# Sequence changes in a nanobody designed against a Cucumis protease inhibitor

The target is a protease inhibitor protein from Cucumis.

Target sequence: MAEESAQRKTRWPELVFVNFCTAARIIEKENPDVKAIKILVDSPRIQNFDISRVWVDCNIEERVVKVPSVG

Starting nanobody, numbered sequentially like the target: EVQLVESGGGLVQPGGSLRLSCAASGFTKKDGTMSWVRQAPGKGLEWVAVIIAGIDIADYVDSVKGRFTISRDNAKKSLYLQMNSLRAEDTAVYYCARIDVDEDTDDGGFTLVRGQGTLVTVSS

All structures and outcomes here come from computation, with nothing measured experimentally.

1. Q: Do the binder changes D59Y and L112F bring about stronger predicted binding than that of the starting design? A: No, predicted binding weakens, and the start remains the current lead. Binder Asp59, in CDR2, hydrogen-bonds to the backbone of target Asn19 and forms a salt bridge with target Arg63, while binder Leu112, in CDR3, rests against target Phe17. Tyrosine cannot supply that charge, and both replacements add bulk, but the mutant has no reliable modelled position to show which matters.

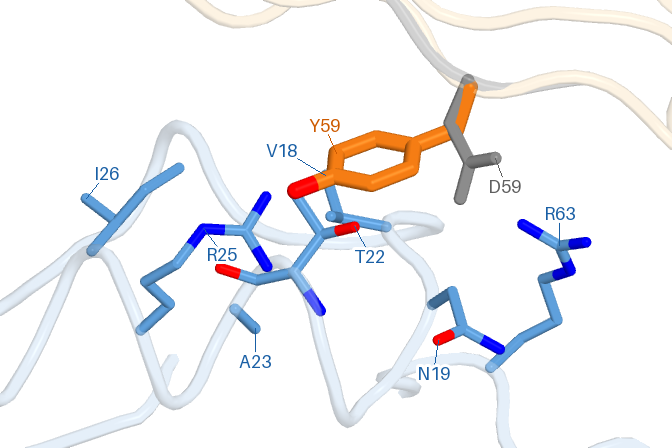
D59Y overlaid on the earlier pose, with the old side chain gray, the new one orange and target residues, including Asn19 and Arg63, blue. Dashes in these pictures mark polar contacts in a single prediction; the text counts only contacts that most of the models share.

2. Q: Is the I55M, D107N mutant a gain, a loss or neutral for predicted binding? A: Neutral, so neither change is kept. At binder position 55 in CDR2, methionine leans on target Ile26 as isoleucine does, exchanging one hydrophobic contact for another. Binder Asp107 in CDR3 only grazes target Lys66, so probably little is lost when asparagine makes no lasting contact.

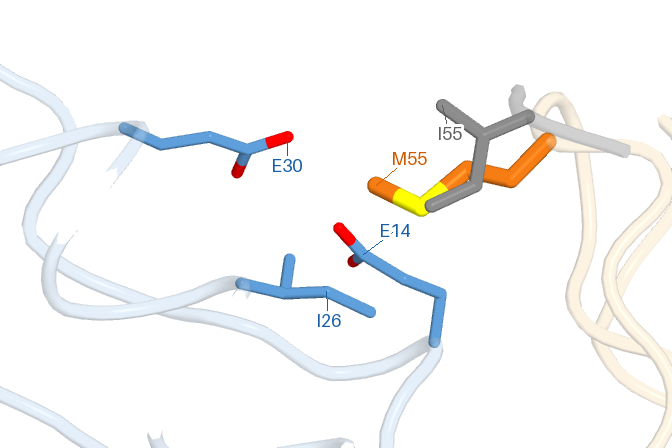
I55M beside target Glu14, Ile26 and Glu30.

3. Q: What do I55K and I99V do to the predicted strength of the complex? A: They strengthen it, and this mutant becomes the current lead. Binder Lys55 keeps the contact with target Ile26 and adds salt bridges to target Glu14 and Glu30, despite the like charge of target Lys9 nearby. Its hydrocarbon stem and positive tip suit a hydrophobic spot bordered by acids. In CDR3, binder Val99 retains target Val16 but loses target Phe17. The salt bridges plausibly explain the gain, though neither change is tested alone.

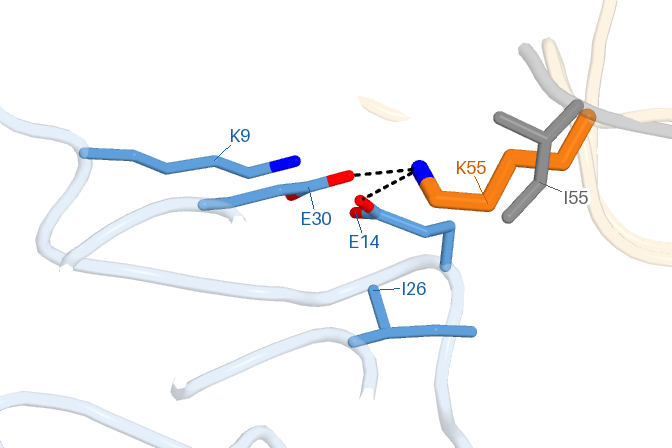
I55K among target Lys9, Glu14, Ile26 and Glu30.

4. Q: Do I52Y and A97W give stronger predicted binding than that of the current lead? A: No, predicted binding weakens greatly, and the mutant cannot be placed with confidence. Binder Ile52 in CDR2 nestles against target Glu14, Leu15 and Val18, where a tyrosine ring may not fit. Binder Ala97 has no stable target contact, but tryptophan there could disturb the nanobody's own packing.

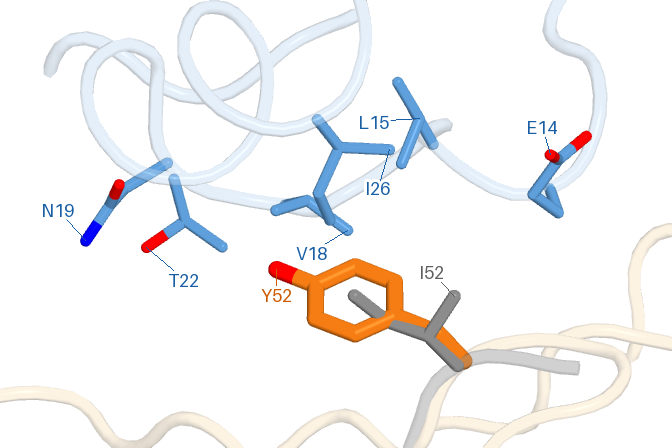
I52Y overlaid on the earlier pose, near target Glu14, Leu15 and Val18.

5. Q: Does K55Y with F110Y count as a gain, a loss or neutral in predicted binding? A: Neutral, and the current lead stands. Binder Tyr55 gives up both salt bridges but still touches target Ile26 and hydrogen-bonds to target Glu30. In CDR3, binder Phe110 contacts target Val67, and Tyr110 adds target Val16. Binder Ser35 gains target Phe17, while binder Ile52 loses target Leu15. These gains and losses may cancel.

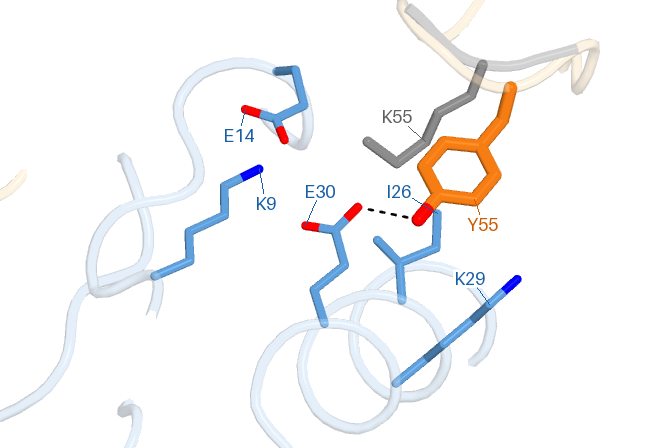
K55Y near target Glu14, Ile26 and Glu30.

6. Q: How do K29V and F110Y affect the modelled strength of the complex? A: They strengthen it greatly, and both enter the current lead. Where binder Phe110 touches target Val67, Tyr110 lies against target Val16, Phe17 and Val65. Binder Ser35 and Val37 also reach target Phe17, and binder Trp47 meets target Asn19. Binder Thr33 loses its packing against target Glu14, and binder Asp59 its salt bridge with target Arg63. Fuller burial of the hydrophobic patch may explain the gain. Binder position 29 in CDR1 makes no lasting contact before or after, but an indirect contribution remains possible.

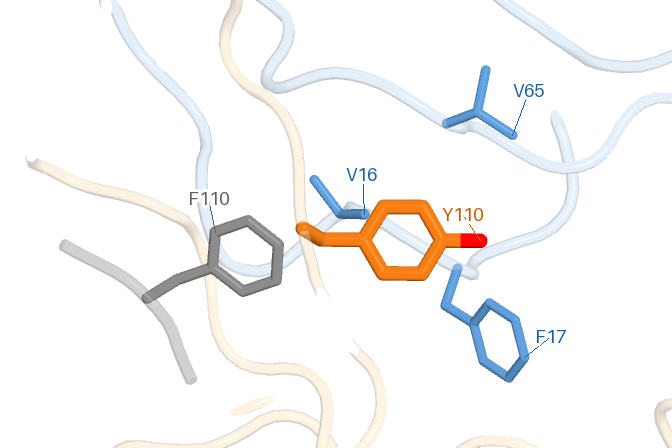
F110Y with the old binder overlaid on the new pose, beside target Val16, Phe17 and Val65.

7. Q: Do I52K, D107E and G108E improve on the current lead's predicted binding? A: No, it falls sharply, and no dependable pose emerges. Binder Lys52 would bring a charge to hydrophobic target Leu15 and Val18, which is probably costly. Replacing binder Gly108 might also affect its backbone hydrogen bond with target Val67, whereas binder Asp107 has little contact to lose.

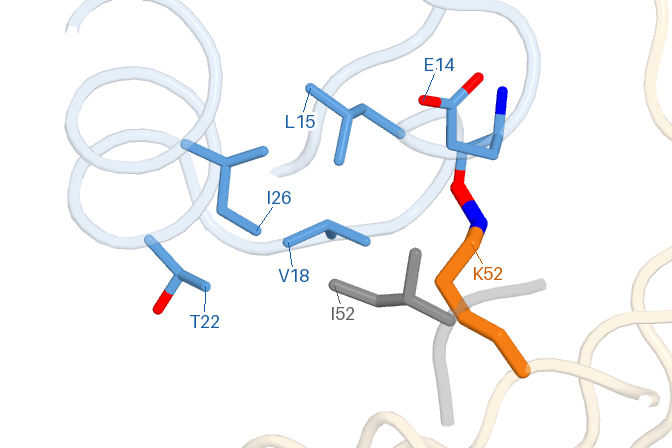
I52K beside target Glu14, Leu15 and Val18.

8. Q: Is I52Y with L112Y a predicted gain, loss or neutral for binding? A: A large loss, with the binder's placement uncertain. Rings replace two aliphatic binder side chains: Ile52 against target Glu14, Leu15 and Val18, and Leu112 against target Phe17. Tyrosine at 52 now fares badly with two different partners, which suggests crowding there without proving it.

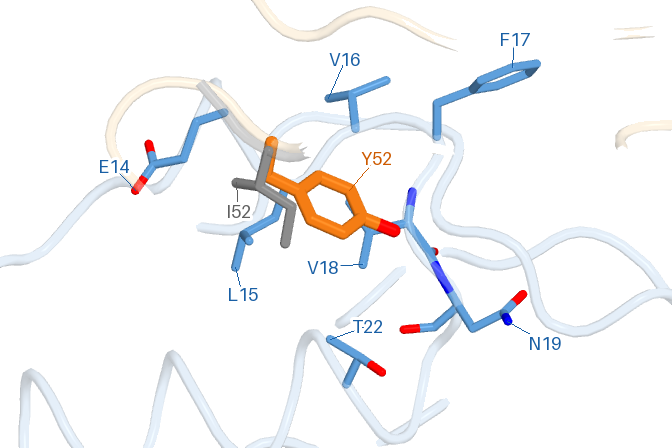
I52Y overlaid on the earlier pose, with target Glu14, Leu15, Phe17 and Val18.

9. Q: What do I52L and D107Y do to the computed strength of the complex? A: They weaken it greatly. Binder Leu52 keeps target Leu15 and Val18 but loses target Glu14. Binder Lys55 stops packing against target Glu14 and Ile26, and binder Trp47 against target Asn19. Binder Tyr107, like the aspartate, only brushes target Lys66. This suggests that shape matters at position 52 as well as hydrophobicity, since leucine differs from isoleucine only in its branching.

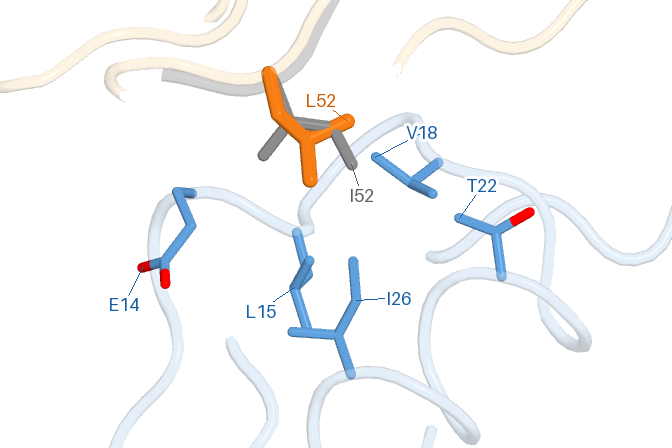
I52L near target Glu14, Leu15, Val18 and Ile26.

10. Q: Do A53V, K55I and D107S bring about tighter predicted binding? A: No, predicted binding is far weaker, and the modelled complex is unreliable. Isoleucine cannot form binder Lys55's salt bridges to target Glu14 and Glu30, yet the starting design accommodates it, so that may be only part of the cause. Binder Ala53 just reaches target Glu14, and valine could crowd CDR2 there. The role of D107S is unclear.

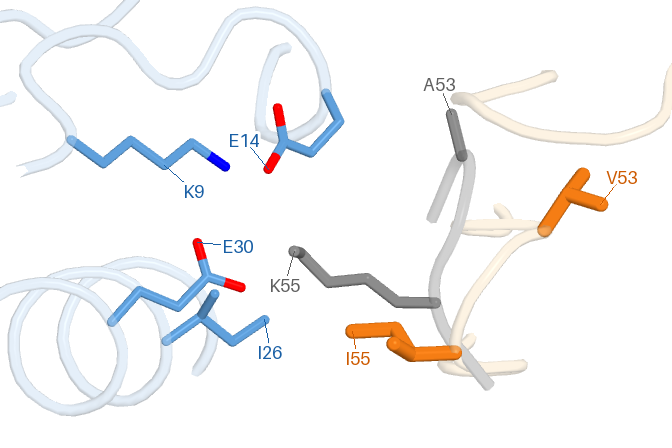
K55I and A53V with target Lys9, Glu14, Ile26 and Glu30.

11. Q: For predicted binding, is the T33G, D107E mutant a gain, a loss or neutral? A: A large loss. Binder Thr33 in CDR1 hydrogen-bonds to the backbone of target Glu14, which glycine hardly touches. Binder Trp47 loses its hydrogen bond to the backbone of target Phe17 and its contact with target Asn19, and binder Val37 also parts from target Phe17. Binder Asp59 regains target Arg63 and binder Tyr110 adds target Val67, evidently without compensating. Since binder Glu107 stays marginal, the missing threonine is the likelier cause.

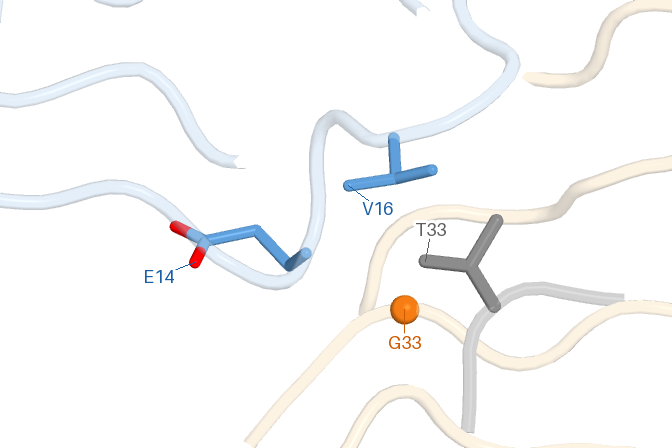
T33G beside target Glu14 and Val16.

12. Q: What effect do V50L, I52H and D107W have on the complex's predicted strength? A: They weaken it severely, leaving no trustworthy pose. Binder Val50 and Ile52 both rest on target Val18, and a longer leucine beside a polar histidine ring may spoil that fit. Their effects cannot be separated from that of binder Trp107.

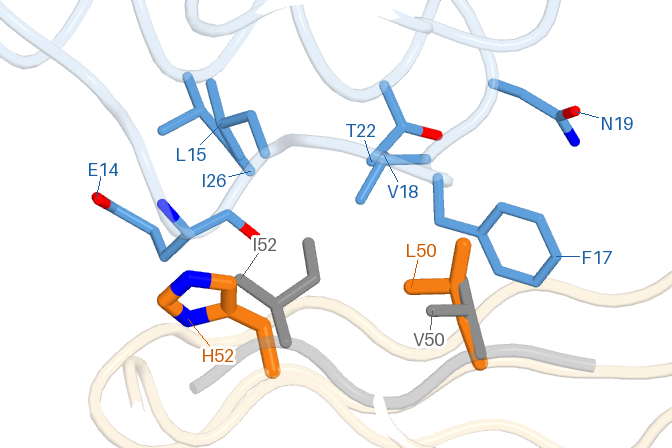
I52H and V50L overlaid on the earlier pose, near target Glu14, Leu15 and Val18.

13. Q: Do V99F and D107W yield stronger predicted binding than that of the current lead? A: No, it drops steeply. In the current lead, binder Val99 touches both target Val16 and Phe17, while phenylalanine keeps only the latter. Binder Val50 loses target Val18, and target Asn19 loses its packing with binder Trp47 and its hydrogen bond with binder Asp59. The larger ring at 99 may wedge the surfaces apart, as binder Trp107 merely skims target Lys66.

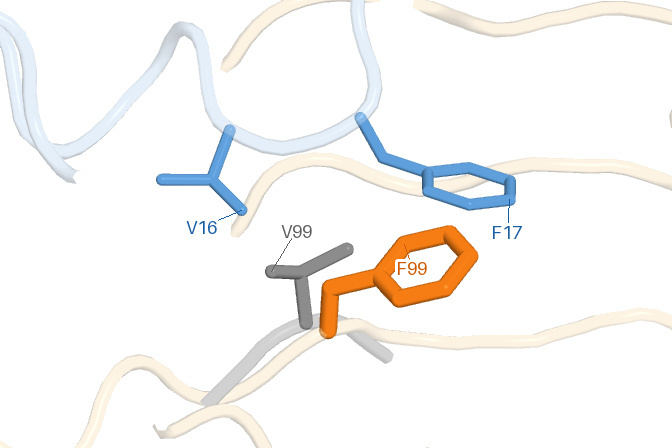
V99F beside target Val16 and Phe17.

14. Q: Do K30Y, G32Y and G108D amount to a gain, a loss or a neutral result in predicted binding? A: A gain, and all three join the current lead. Binder Asp108 preserves the backbone hydrogen bond with target Val67, packs against that residue and adds a salt bridge to target Arg11. Binder Glu103 also reaches target Pro13. Binder positions 30 and 32 in CDR1 have no stable target contact before or after, so the new charge pair is a plausible explanation, though it is not isolated.

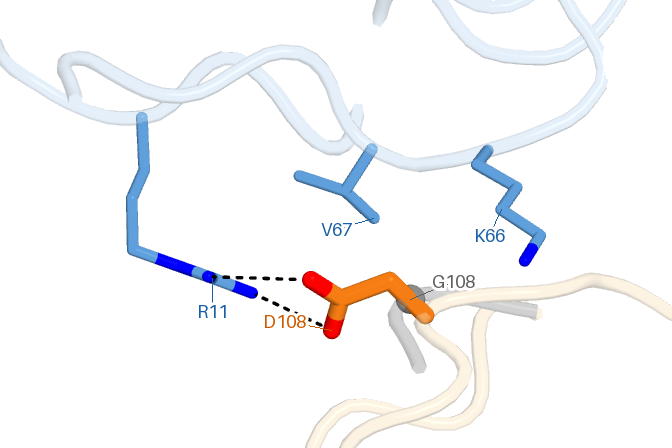
G108D with target Arg11, Lys66 and Val67.

15. Q: What do S35I and Y110V do to the modelled strength of the complex? A: They weaken it. Binder Val110 keeps target Val16 and Phe17 but falls short of target Val65. Binder Ile35 lacks the serine's contact with target Phe17, which binder Val37 also loses, and binder Lys55 loses its packing and salt bridge with target Glu14. Poorer coverage of the hydrophobic patch probably contributes, through either change or both.

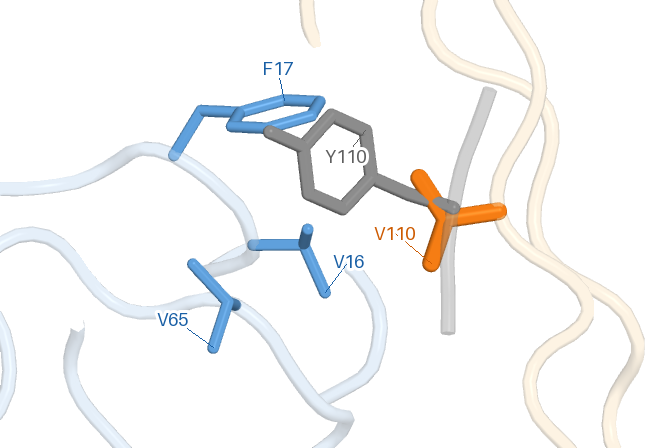
Y110V beside target Val16, Phe17 and Val65.

16. Q: Do I52R, G109Y and Y110F bring about stronger predicted binding? A: No, predicted binding is far weaker, and the mutant's position is unresolved. Binder Arg52 would put a long, charged side chain against target Leu15 and Val18. Binder Gly109, which grazes target Val65, gains a bulky ring, and binder Tyr110 loses its hydroxyl. Any of these could contribute, though the result fits the other losses involving position 52.

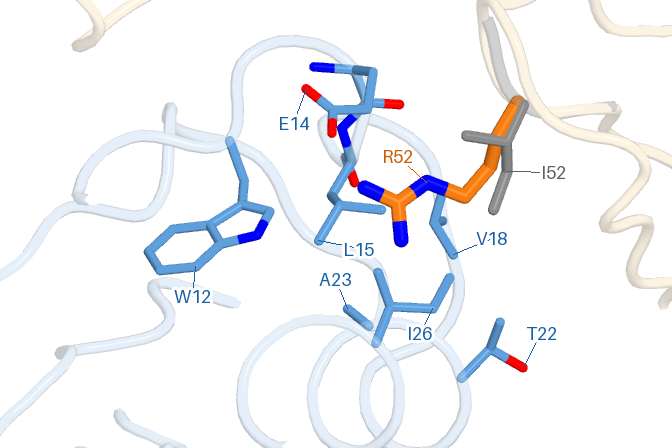
I52R overlaid on the earlier pose, near target Glu14, Leu15, Val18 and Ile26.

The best design of the series is mutant 14, which carries K29V, K30Y, G32Y, I55K, I99V, G108D and F110Y. It is predicted to bind far better than the start, and its interface is modelled with confidence.

Final sequence: EVQLVESGGGLVQPGGSLRLSCAASGFTVYDYTMSWVRQAPGKGLEWVAVIIAGKDIADYVDSVKGRFTISRDNAKKSLYLQMNSLRAEDTAVYYCARVDVDEDTDDDGYTLVRGQGTLVTVSS

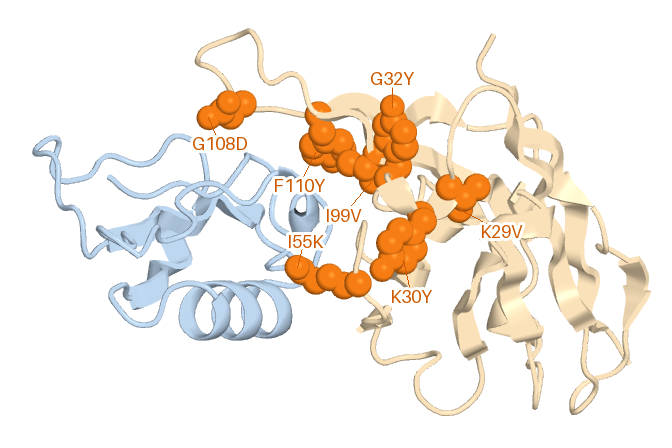
The final complex, with the target pale blue, the binder pale orange and side chains that differ from the start as orange spheres.

The predictions favor a binder that closely covers the target's hydrophobic stretch from Leu15 to Val18. Binder Ser35, Val37, Trp47, Val99, Tyr110 and Leu112 surround target Phe17, with a compact side chain apparently preferred at 99 and a tyrosine at 110 that reaches target Val65. Binder Val50 and Ile52 supply branched aliphatic packing against target Val18.

Around that core, the predictions favor matched polar partners: binder Thr33 for the backbone of target Glu14, binder Asp59 for target Asn19 and Thr22, binder Lys55 for target Glu14 and Glu30, and binder Asp108 for target Arg11, with its backbone bond to target Val67 intact.

Because every mutant combines changes, these preferences are inferences. The most consistent is to keep binder Ile52, since every mutant replacing it fares far worse, even with leucine. The predictions also argue against a bulky ring at binder position 99, a short side chain at 110, and removing the hydrogen-bonding threonine at 33 or aspartate at 59.